Researcher: The target is a DUF177 domain-containing protein from Akkermansia: MKRLLVELENLPEAGKKYSGELDSEIFGIDDEEVTSIGPLAFDLHVQRFENELFVRGNISAPFKFRCVRCLGYFDYVVEVCDFAASFQIDSQNVVDVSDSLREEIVLDFPAYPKCADGGMENDCMAKTPYFGVDKEGGTGVNSSAPIRNSGVWDALNELGDHH

The starting nanobody, numbered sequentially along its chain, is: QWQLVESGGGLVQAGGSLRLSCTASGRSFSSSSMGWYRQTAGNEREWVAYINPGGITLYADSVKGRFTISRDNAKNTVYLQMNSLKPEDTAVYYCAALGRRPTGGGSQPYVDSWGQGTPVTVSS

This is the structural model for those sequences.
């Protein structure tokens, strides 16, 4: 399985660009609720400062998730446009950053996937009358549309001075 | 304030089974992603399994099909059921809470808390 390895000995002082893909097997998926449908794509800049390696850039991977409401499947691309990570350098000559890329992507998995997470509304998914969606999973017709009403997460992003 | 306590390790014959538990105290366990890692002497900790708040599970290739991670949010506990154990599974097993910390360009994944570890020895 291909991994993204950064060799420290020949790393330029200004850093180096790494672009490519990792095989989806890196995700270790063994669950009926999610399937990887493409590789982990990355476009990163890597730079060493003293005893730390800094990695930043874009990563993404496409998945198919099972909707918790209708049990159908929808496509969902996890994309992180401001990925940032740092690695401690002790005595090693090589840093394997692959696990950090995997972890960033999987931390962005929706906890309770729903068809609306994949974009275009799918009215039949939001209206499963015999599963108690109105009482148990949500409130009927209203509305997923106001879901992105500025959750705490969105507010934290604005305050956090993201890049 | 966030504390993890592992238990369930021990000595077992190859082919046997163990179930590890990790009980969390402190803040919102049910919204946290959790993982198991393991470490042998002289080596770095390696990832073993991951579970997100909604129950989606991921496994390292070396344990896929043999180990099962699960969680009980009512008890603030994550489990690792280890079946078909091999001598190569001998290690200290650590429970971890995964979080994100702000950085200059955003937030990055990190282990927010580690447990103390529970040793597992698999004899041939």
């Amino acid at each position: 399985m291909k991994r993204l390895l950064v060799e420290l000995e020949n790393l330029p002082e200004a850093g180096k660009k790494y672009s490519g893909e990792l095989d989806s097997e890196i995700f270790g998926i063994d669950d009926e609720e999610v399937t990887s449908i493409g590789p982990l794509a990355f476009d990163l800049h890597v730079q060493r400062f003293e005893n730390e390696l800094f990695v930043r850039g874009n990563i993404s991977a496409p998945f198919k998730f099972r909707c918790v409401r209708c049990l159908g499947y929808f496509d969902y691309v996890v994309e992180v446009c401001d990925f940032a990570a740092s690695f401690q350098i002790d005595s090693q000559n090589v840093v394997d950053v692959s696990d950090s890329l995997r972890e960033e992507i999987v931390l962005d998995f929706p906890a309770y996937p729903k068809c609306a997470d994949g974009g275009m509304e799918n009215d039949c998914m939001a209206k499963t009358p015999y599963f108690g969606v109105d009482k148990e999973g949500g409130t009927g017709v209203n509305s997923s549309a106001p879901i992105r009403n500025s959750g705490v997460w969105d507010a934290l992003n604005e305050l956090g001075d993201h890049h | 304030q966030w504390q993890l306590v592992e238990s369930g390790g021990g000595l077992v014959q190859a082919g046997g089974s163990l179930r590890l538990s990790c009980t969390a105290s402190g803040r919102s366990f049910s919204s946290s992603s959790m993982g198991w890692y393991r470490q042998t002497a002289g080596n770095e900790r390696e990832w073993v399994a991951y579970i997100n708040p909604g129950g989606i599970t991921l496994y390292a290739d070396s344990v896929k099909g043999r180990f099962t991670i699960s969680r009980d949010n009512a008890k603030n506990t994550v489990y690792l059921q280890m079946n078909s154990l091999k001598p190569e599974d001998t290690a200290v097993y650590y429970c971890a809470a995964l979080g994100r910390r702000p950085t200059g360009g955003g937030s990055q994944p990190y282990v927010d808390s580690w447990g103390q570890g529970t040793p597992v020895t698999v004899s041939s």

Modeller: All structures and outcomes here are computed predictions, untested by experiment.

Researcher: The first variant changes the binder's L to D at position 58 in CDR2 and G to A at 104 in CDR3. L58 rests against target G28, I29 and V106, while G104 has no regular partner. What happens?

Modeller: A large predicted loss, with no reliable binding arrangement. Putting a charge against a hydrophobic patch is the likely cause, though the two changes aren't separated. The starting sequence remains the working design.

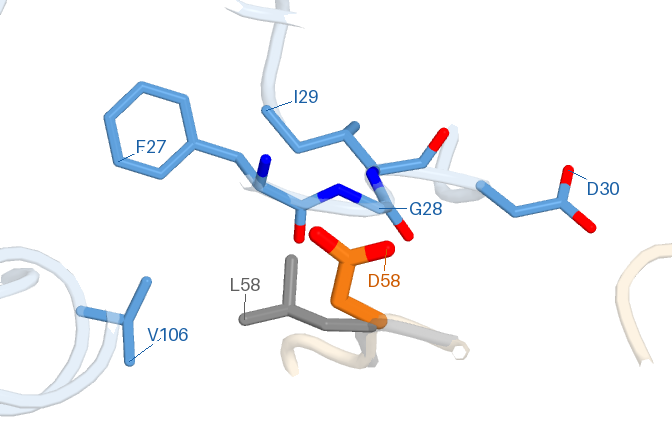
L to D at 58, overlaid on the earlier pose, with the old side chain gray, the new one orange and target residues, including G28, I29 and V106, blue. In every panel, a dashed line is a polar contact in that particular model; only those that persist from model to model count as bonds in the text.

Researcher: What about S to I at position 107 in CDR3, where serine grazes target A84 and E104?

Modeller: Predicted binding is essentially unchanged, so serine stays. Isoleucine only brushes those residues and target D82, probably burying too little surface to matter. Binder R100 adds a hydrogen bond to the target's L107 backbone, without evident benefit.

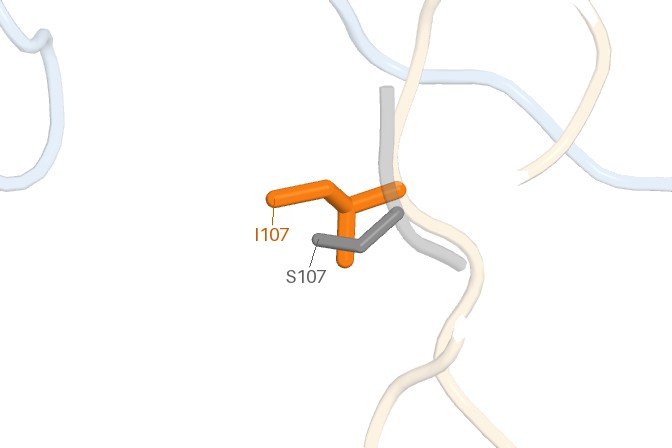
S to I at 107, with no target residue near enough to draw.

Researcher: Take S to I at position 33 in CDR1, with G to I at 54 and I to A at 56 in CDR2. S33 skims target L107, G54 skims A111 and Y112, and I56 lies against F65 and F109.

Modeller: That is expected to hurt badly, and no dependable complex emerges. Alanine may be too short to reach the target's aromatic rings, or the added isoleucines may crowd the interface.

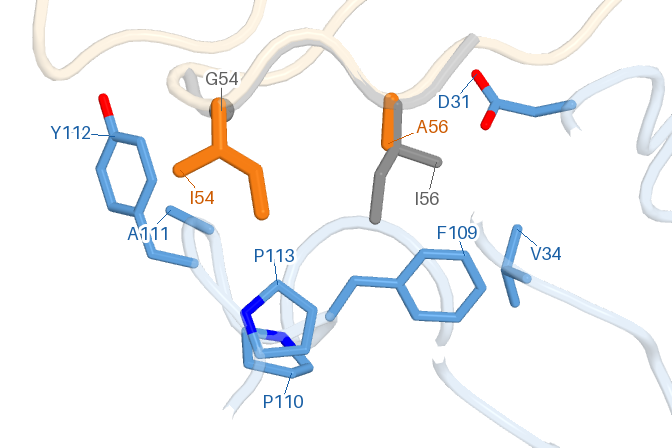
I to A at 56 and G to I at 54, overlaid on the earlier pose near target F109, A111 and Y112.

Researcher: And P to G at position 53 in CDR2, with R to L at 100 and G to A at 105 in CDR3? P53 sits on target A111, and G105 grazes D82. R100 forms salt bridges with target E104 and D108, bonds to the E104 backbone and leans on L107.

Modeller: It comes out far behind in the prediction, without a trustworthy placement. Leucine cannot pair with the acids and glycine may loosen CDR2, so either could contribute.

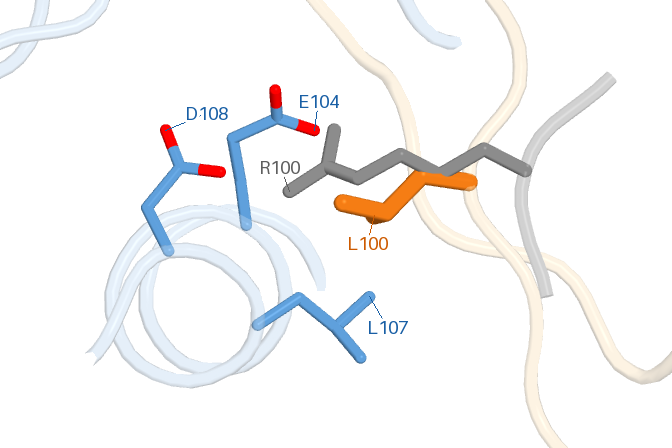
R to L at 100, overlaid on the earlier pose beside target E104, L107 and D108.

Researcher: Consider T to R at position 57 and Y to H at 59 in CDR2, plus Q to Y at 108 in CDR3. T57 hydrogen-bonds to target D31 through backbone and side chain. Y59 pairs backbones with target G28 and touches D30, while Q108 touches A85.

Modeller: Predicted binding is stronger, and all three enter the working design. R57 keeps the backbone bond and forms a salt bridge with target D31. H59 keeps tyrosine's contacts and adds a hydrogen bond to target D30. The binder shifts, Y108 meets target A84, and R100 loses its bond to the E104 backbone. Better pairing with the acidic loop plausibly helps, but no single change can take the credit.

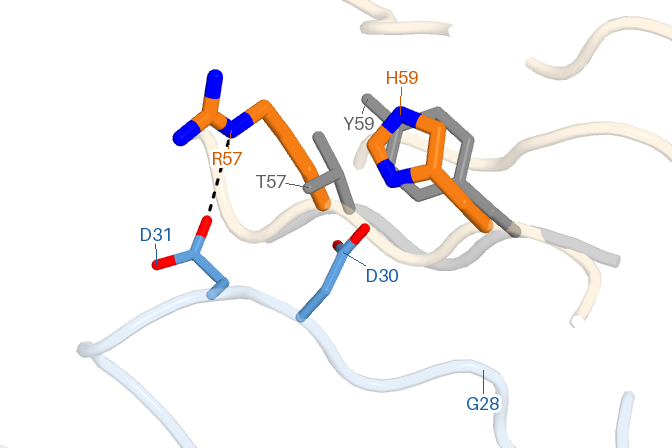
T to R at 57 and Y to H at 59, with target G28, D30 and D31.

Researcher: What of P to L at position 53, L to F at 58 and P to Y at 109 in CDR3? P53 contacts target A111, L58 now covers G28, I29, V106 and F109, and P109 sits against helix residues E103, E104 and L107.

Modeller: A predicted loss, so it is set aside. L53 only skims target A111 and Y112, and F58 keeps leucine's partners. Y109 lies on target E104, L107 and D108, hydrogen-bonding to D108 and the L107 backbone. The binder repositions, gaining some contacts but parting I56 from target F65. The bulkier residues may disturb the fit more than the new bonds repay.

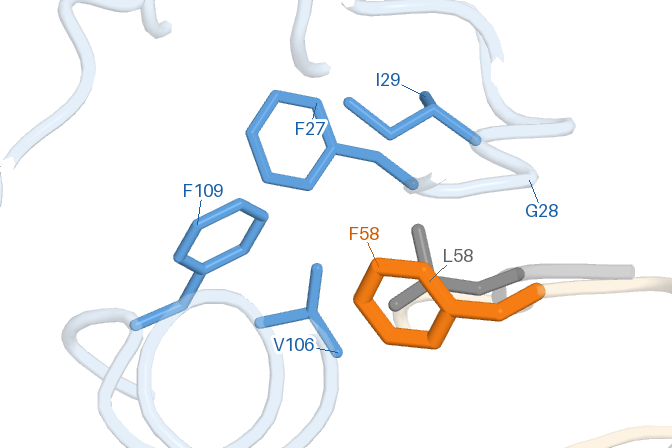
L to F at 58, among target G28, I29, V106 and F109.

Researcher: Suppose P to L at position 53 comes with G to R at 105. The proline rests on target A111, and the glycine hardly reaches D82.

Modeller: This is predicted to destabilize the complex greatly, leaving its geometry uncertain. Proline restricts a backbone and glycine permits unusual turns, so either replacement might distort its loop.

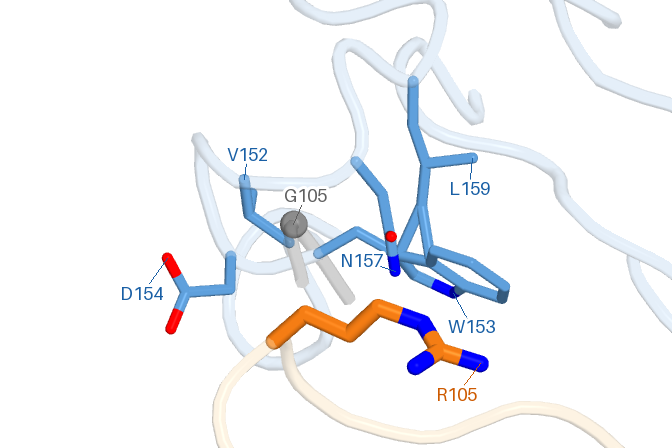
G to R at 105, with target V152, W153, D154, N157 and L159.

Researcher: How about P to N at position 109 alone, where proline meets target E103, E104 and L107?

Modeller: Predicted binding is much weaker, with no convincing docked arrangement. Here the loss belongs to one change. Proline probably supplies both a compact nonpolar surface against the helix and a constraint on CDR3's shape.

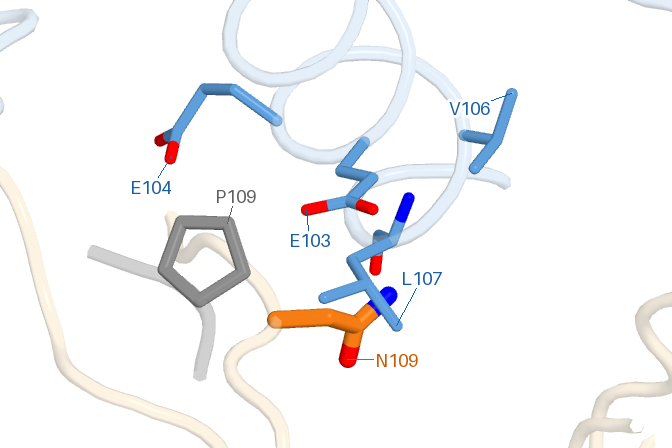
P to N at 109, overlaid on the earlier pose by target E103, E104, V106 and L107.

Researcher: Take H to Y at position 59, L to S at 98 in CDR3 and P to L at 109. H59 bonds to target G28 and D30, L98 brushes L107, and P109 contacts E103, E104 and L107.

Modeller: A large predicted loss, and the binder has no clear placement. Leucine is nonpolar but lacks proline's ring, which fits a need for that shape at 109, though the accompanying changes cloud the inference.

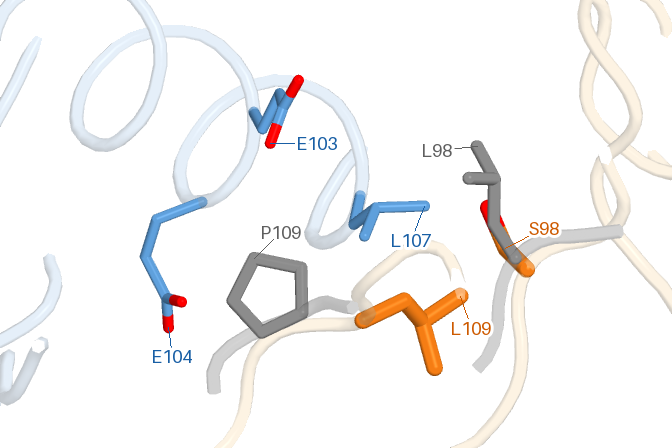
P to L at 109 and L to S at 98, overlaid on the earlier pose with target E103, E104 and L107.

Researcher: And P to V at position 53 with R to N at 57? P53 touches target A111, while R57 holds D31 by a salt bridge and a backbone bond.

Modeller: The pair is expected to hurt severely and yields no reliable structure for the complex. Asparagine removes the charge facing target D31, and valine may reshape CDR2.

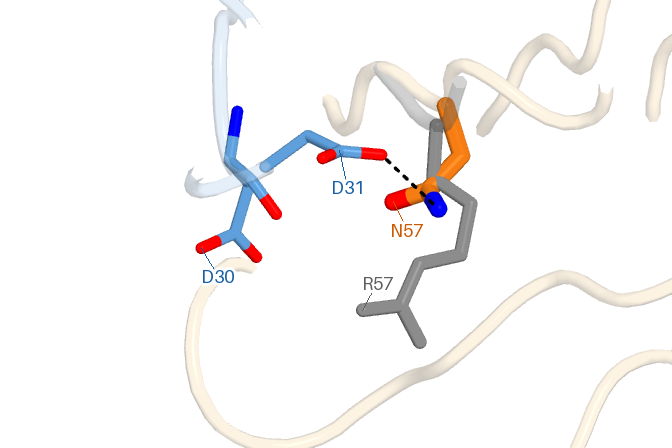
R to N at 57, with target D30 and D31.

Researcher: What about H to V at position 59 and R to Y at 100? H59 bonds to target G28 and D30, and R100 pairs with E104 and D108.

Modeller: It falls far behind in the prediction, with the binding mode unresolved. Valine's side chain cannot hydrogen-bond and tyrosine has no positive charge, so both acidic patches probably lose a partner.

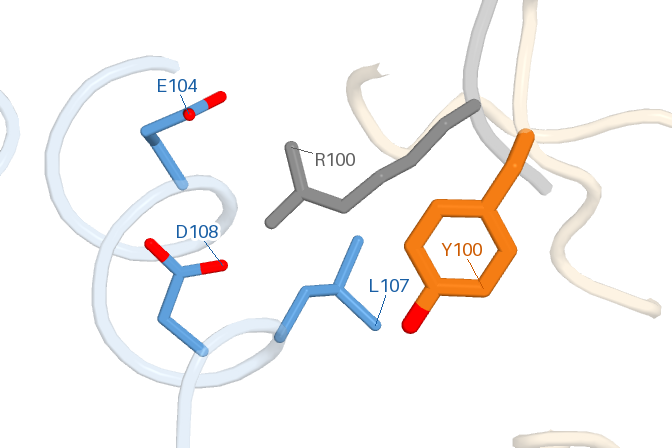
R to Y at 100, overlaid on the earlier pose near target E104, L107 and D108.

Researcher: Consider H to Y at position 59 with Y to R at 108. H59 engages target G28 and D30, and Y108 lies on A84.

Modeller: Predicted binding is weaker. Y59 keeps the backbone pairing but lacks the hydrogen bond to target D30. R108 touches target A85 and hydrogen-bonds to S100. Elsewhere, binder L58 parts from target F109, and binder K64 from G28. Those losses may outweigh the new contacts.

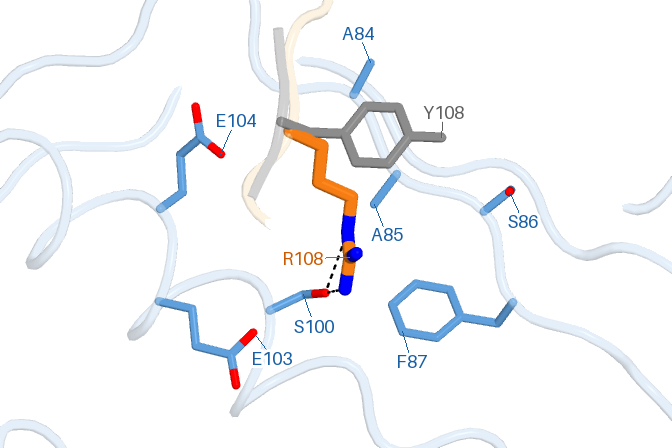
Y to R at 108, with target A84, A85, S100, E103 and E104.

Researcher: How does G to S at position 99 in CDR3 fare? Glycine only grazes target L107.

Modeller: It is a predicted gain and joins the working design. Serine touches target L107 just as lightly, so the contacts don't explain the result.

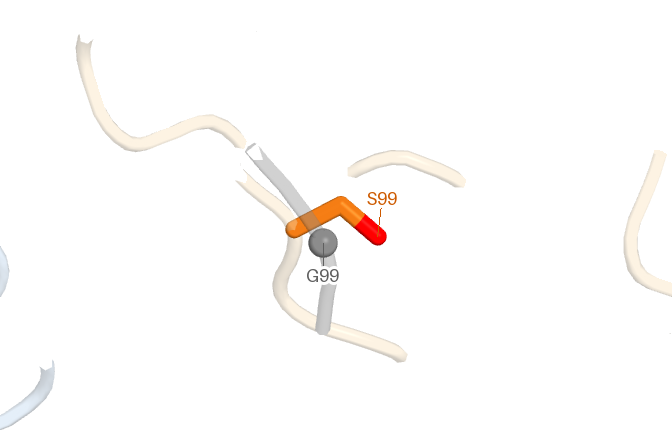
G to S at 99, with no target residue close enough to show.

Researcher: Take R to A at position 57, H to Y at 59 and S to F at 107. R57 pairs with target D31, H59 bonds to G28 and D30, and S107 skims E104.

Modeller: That is predicted to destabilize the complex substantially. A57 and Y59 make backbone bonds to target D31 and G28, but the salt bridge and the D30 contacts disappear. F107 scarcely reaches target E104. Backbone bonds alone seem a poor substitute for side chains that complement this acidic loop.

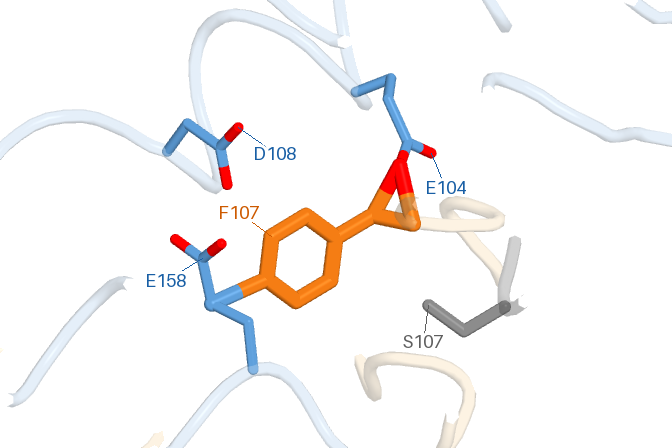
S to F at 107, with the old binder overlaid on the new pose near target E104, D108 and E158.

Researcher: And L to V at position 58 with S to L at 99? L58 covers target G28, I29, V106 and F109, and S99 brushes L107.

Modeller: Predicted binding is far weaker. V58 reaches only target I29 and V106, L99 has no consistent contact, and binder K64 leaves target G28. Valine probably underfills the hydrophobic patch, though leucine at 99 may also disturb CDR3.

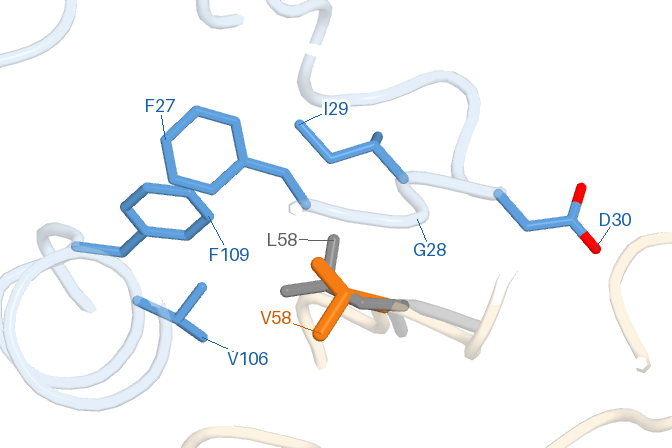
L to V at 58, among target G28, I29, V106 and F109.

Researcher: What of L to N at position 98 and T to V at 103, both in CDR3? L98 now rests on target E103 and L107, while T103 has no lasting contact.

Modeller: It comes out far ahead in the prediction, and both changes enter the working design. N98 still touches target L107, and V103 remains without a steady partner. Binder G106 gains a backbone-to-backbone hydrogen bond with target S86, and Y108 meets E103, although R100 loses its salt bridge to D108. CDR3 may settle better against the target's strand and helix, but which change drives that is unclear.

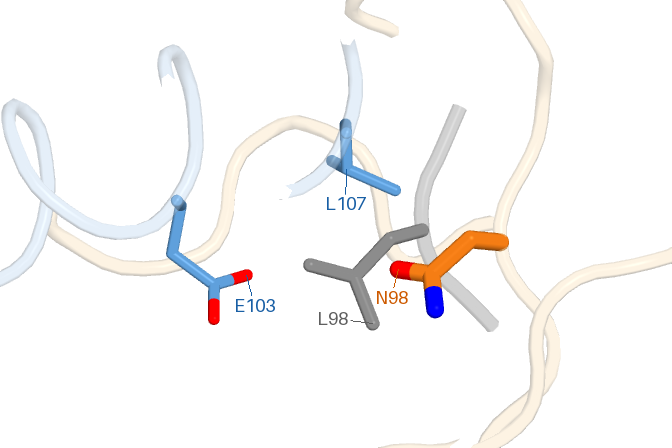
L to N at 98, with target E103 and L107.

Researcher: Which design is best overall?

Modeller: That one, carrying R57, H59, N98, S99, V103 and Y108. Its predicted binding is much stronger than the starting design's, and its interface is modelled with confidence: QWQLVESGGGLVQAGGSLRLSCTASGRSFSSSSMGWYRQTAGNEREWVAYINPGGIRLHADSVKGRFTISRDNAKNTVYLQMNSLKPEDTAVYYCAANSRRPVGGGSYPYVDSWGQGTPVTVSS

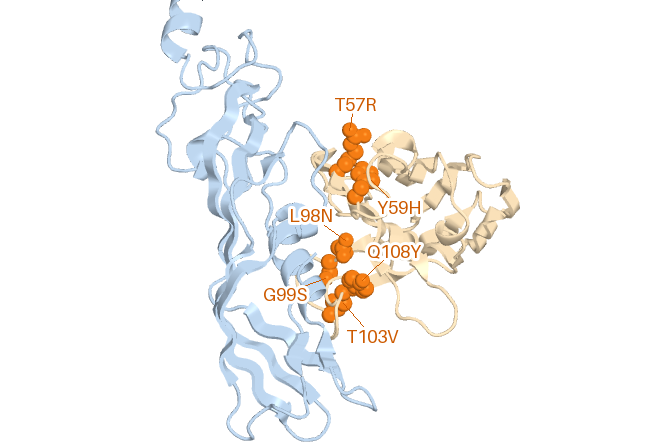
The whole final complex, with the target pale blue, the binder pale orange and side chains that differ from the start as orange spheres.

Researcher: So what does this target want from a binder?

Modeller: The predictions favor a CDR2 that serves two surfaces. For the target's acidic loop, that means a positive side chain at 57 facing D31, and histidine at 59 bonding to D30 while pairing backbones with G28. For the hydrophobic patch, it means leucine at 58 against target I29, V106 and F109, with isoleucine at 56 on F65 and P113. Binder Y37, W47 and Y50 add contacts with target E103, R102 and L107, respectively.

In CDR3, they favor serine at 99 and the combination of N98 and V103. That design places binder G106 against target S86, and the aromatic Y108 and Y110 along the target's helix.

They disfavor charging or shortening position 58, stripping the acidic loop of its partners, and replacing binder P109. Variants replacing binder P53 or R100 also fall behind, though always alongside other changes, so keeping those two is a precaution.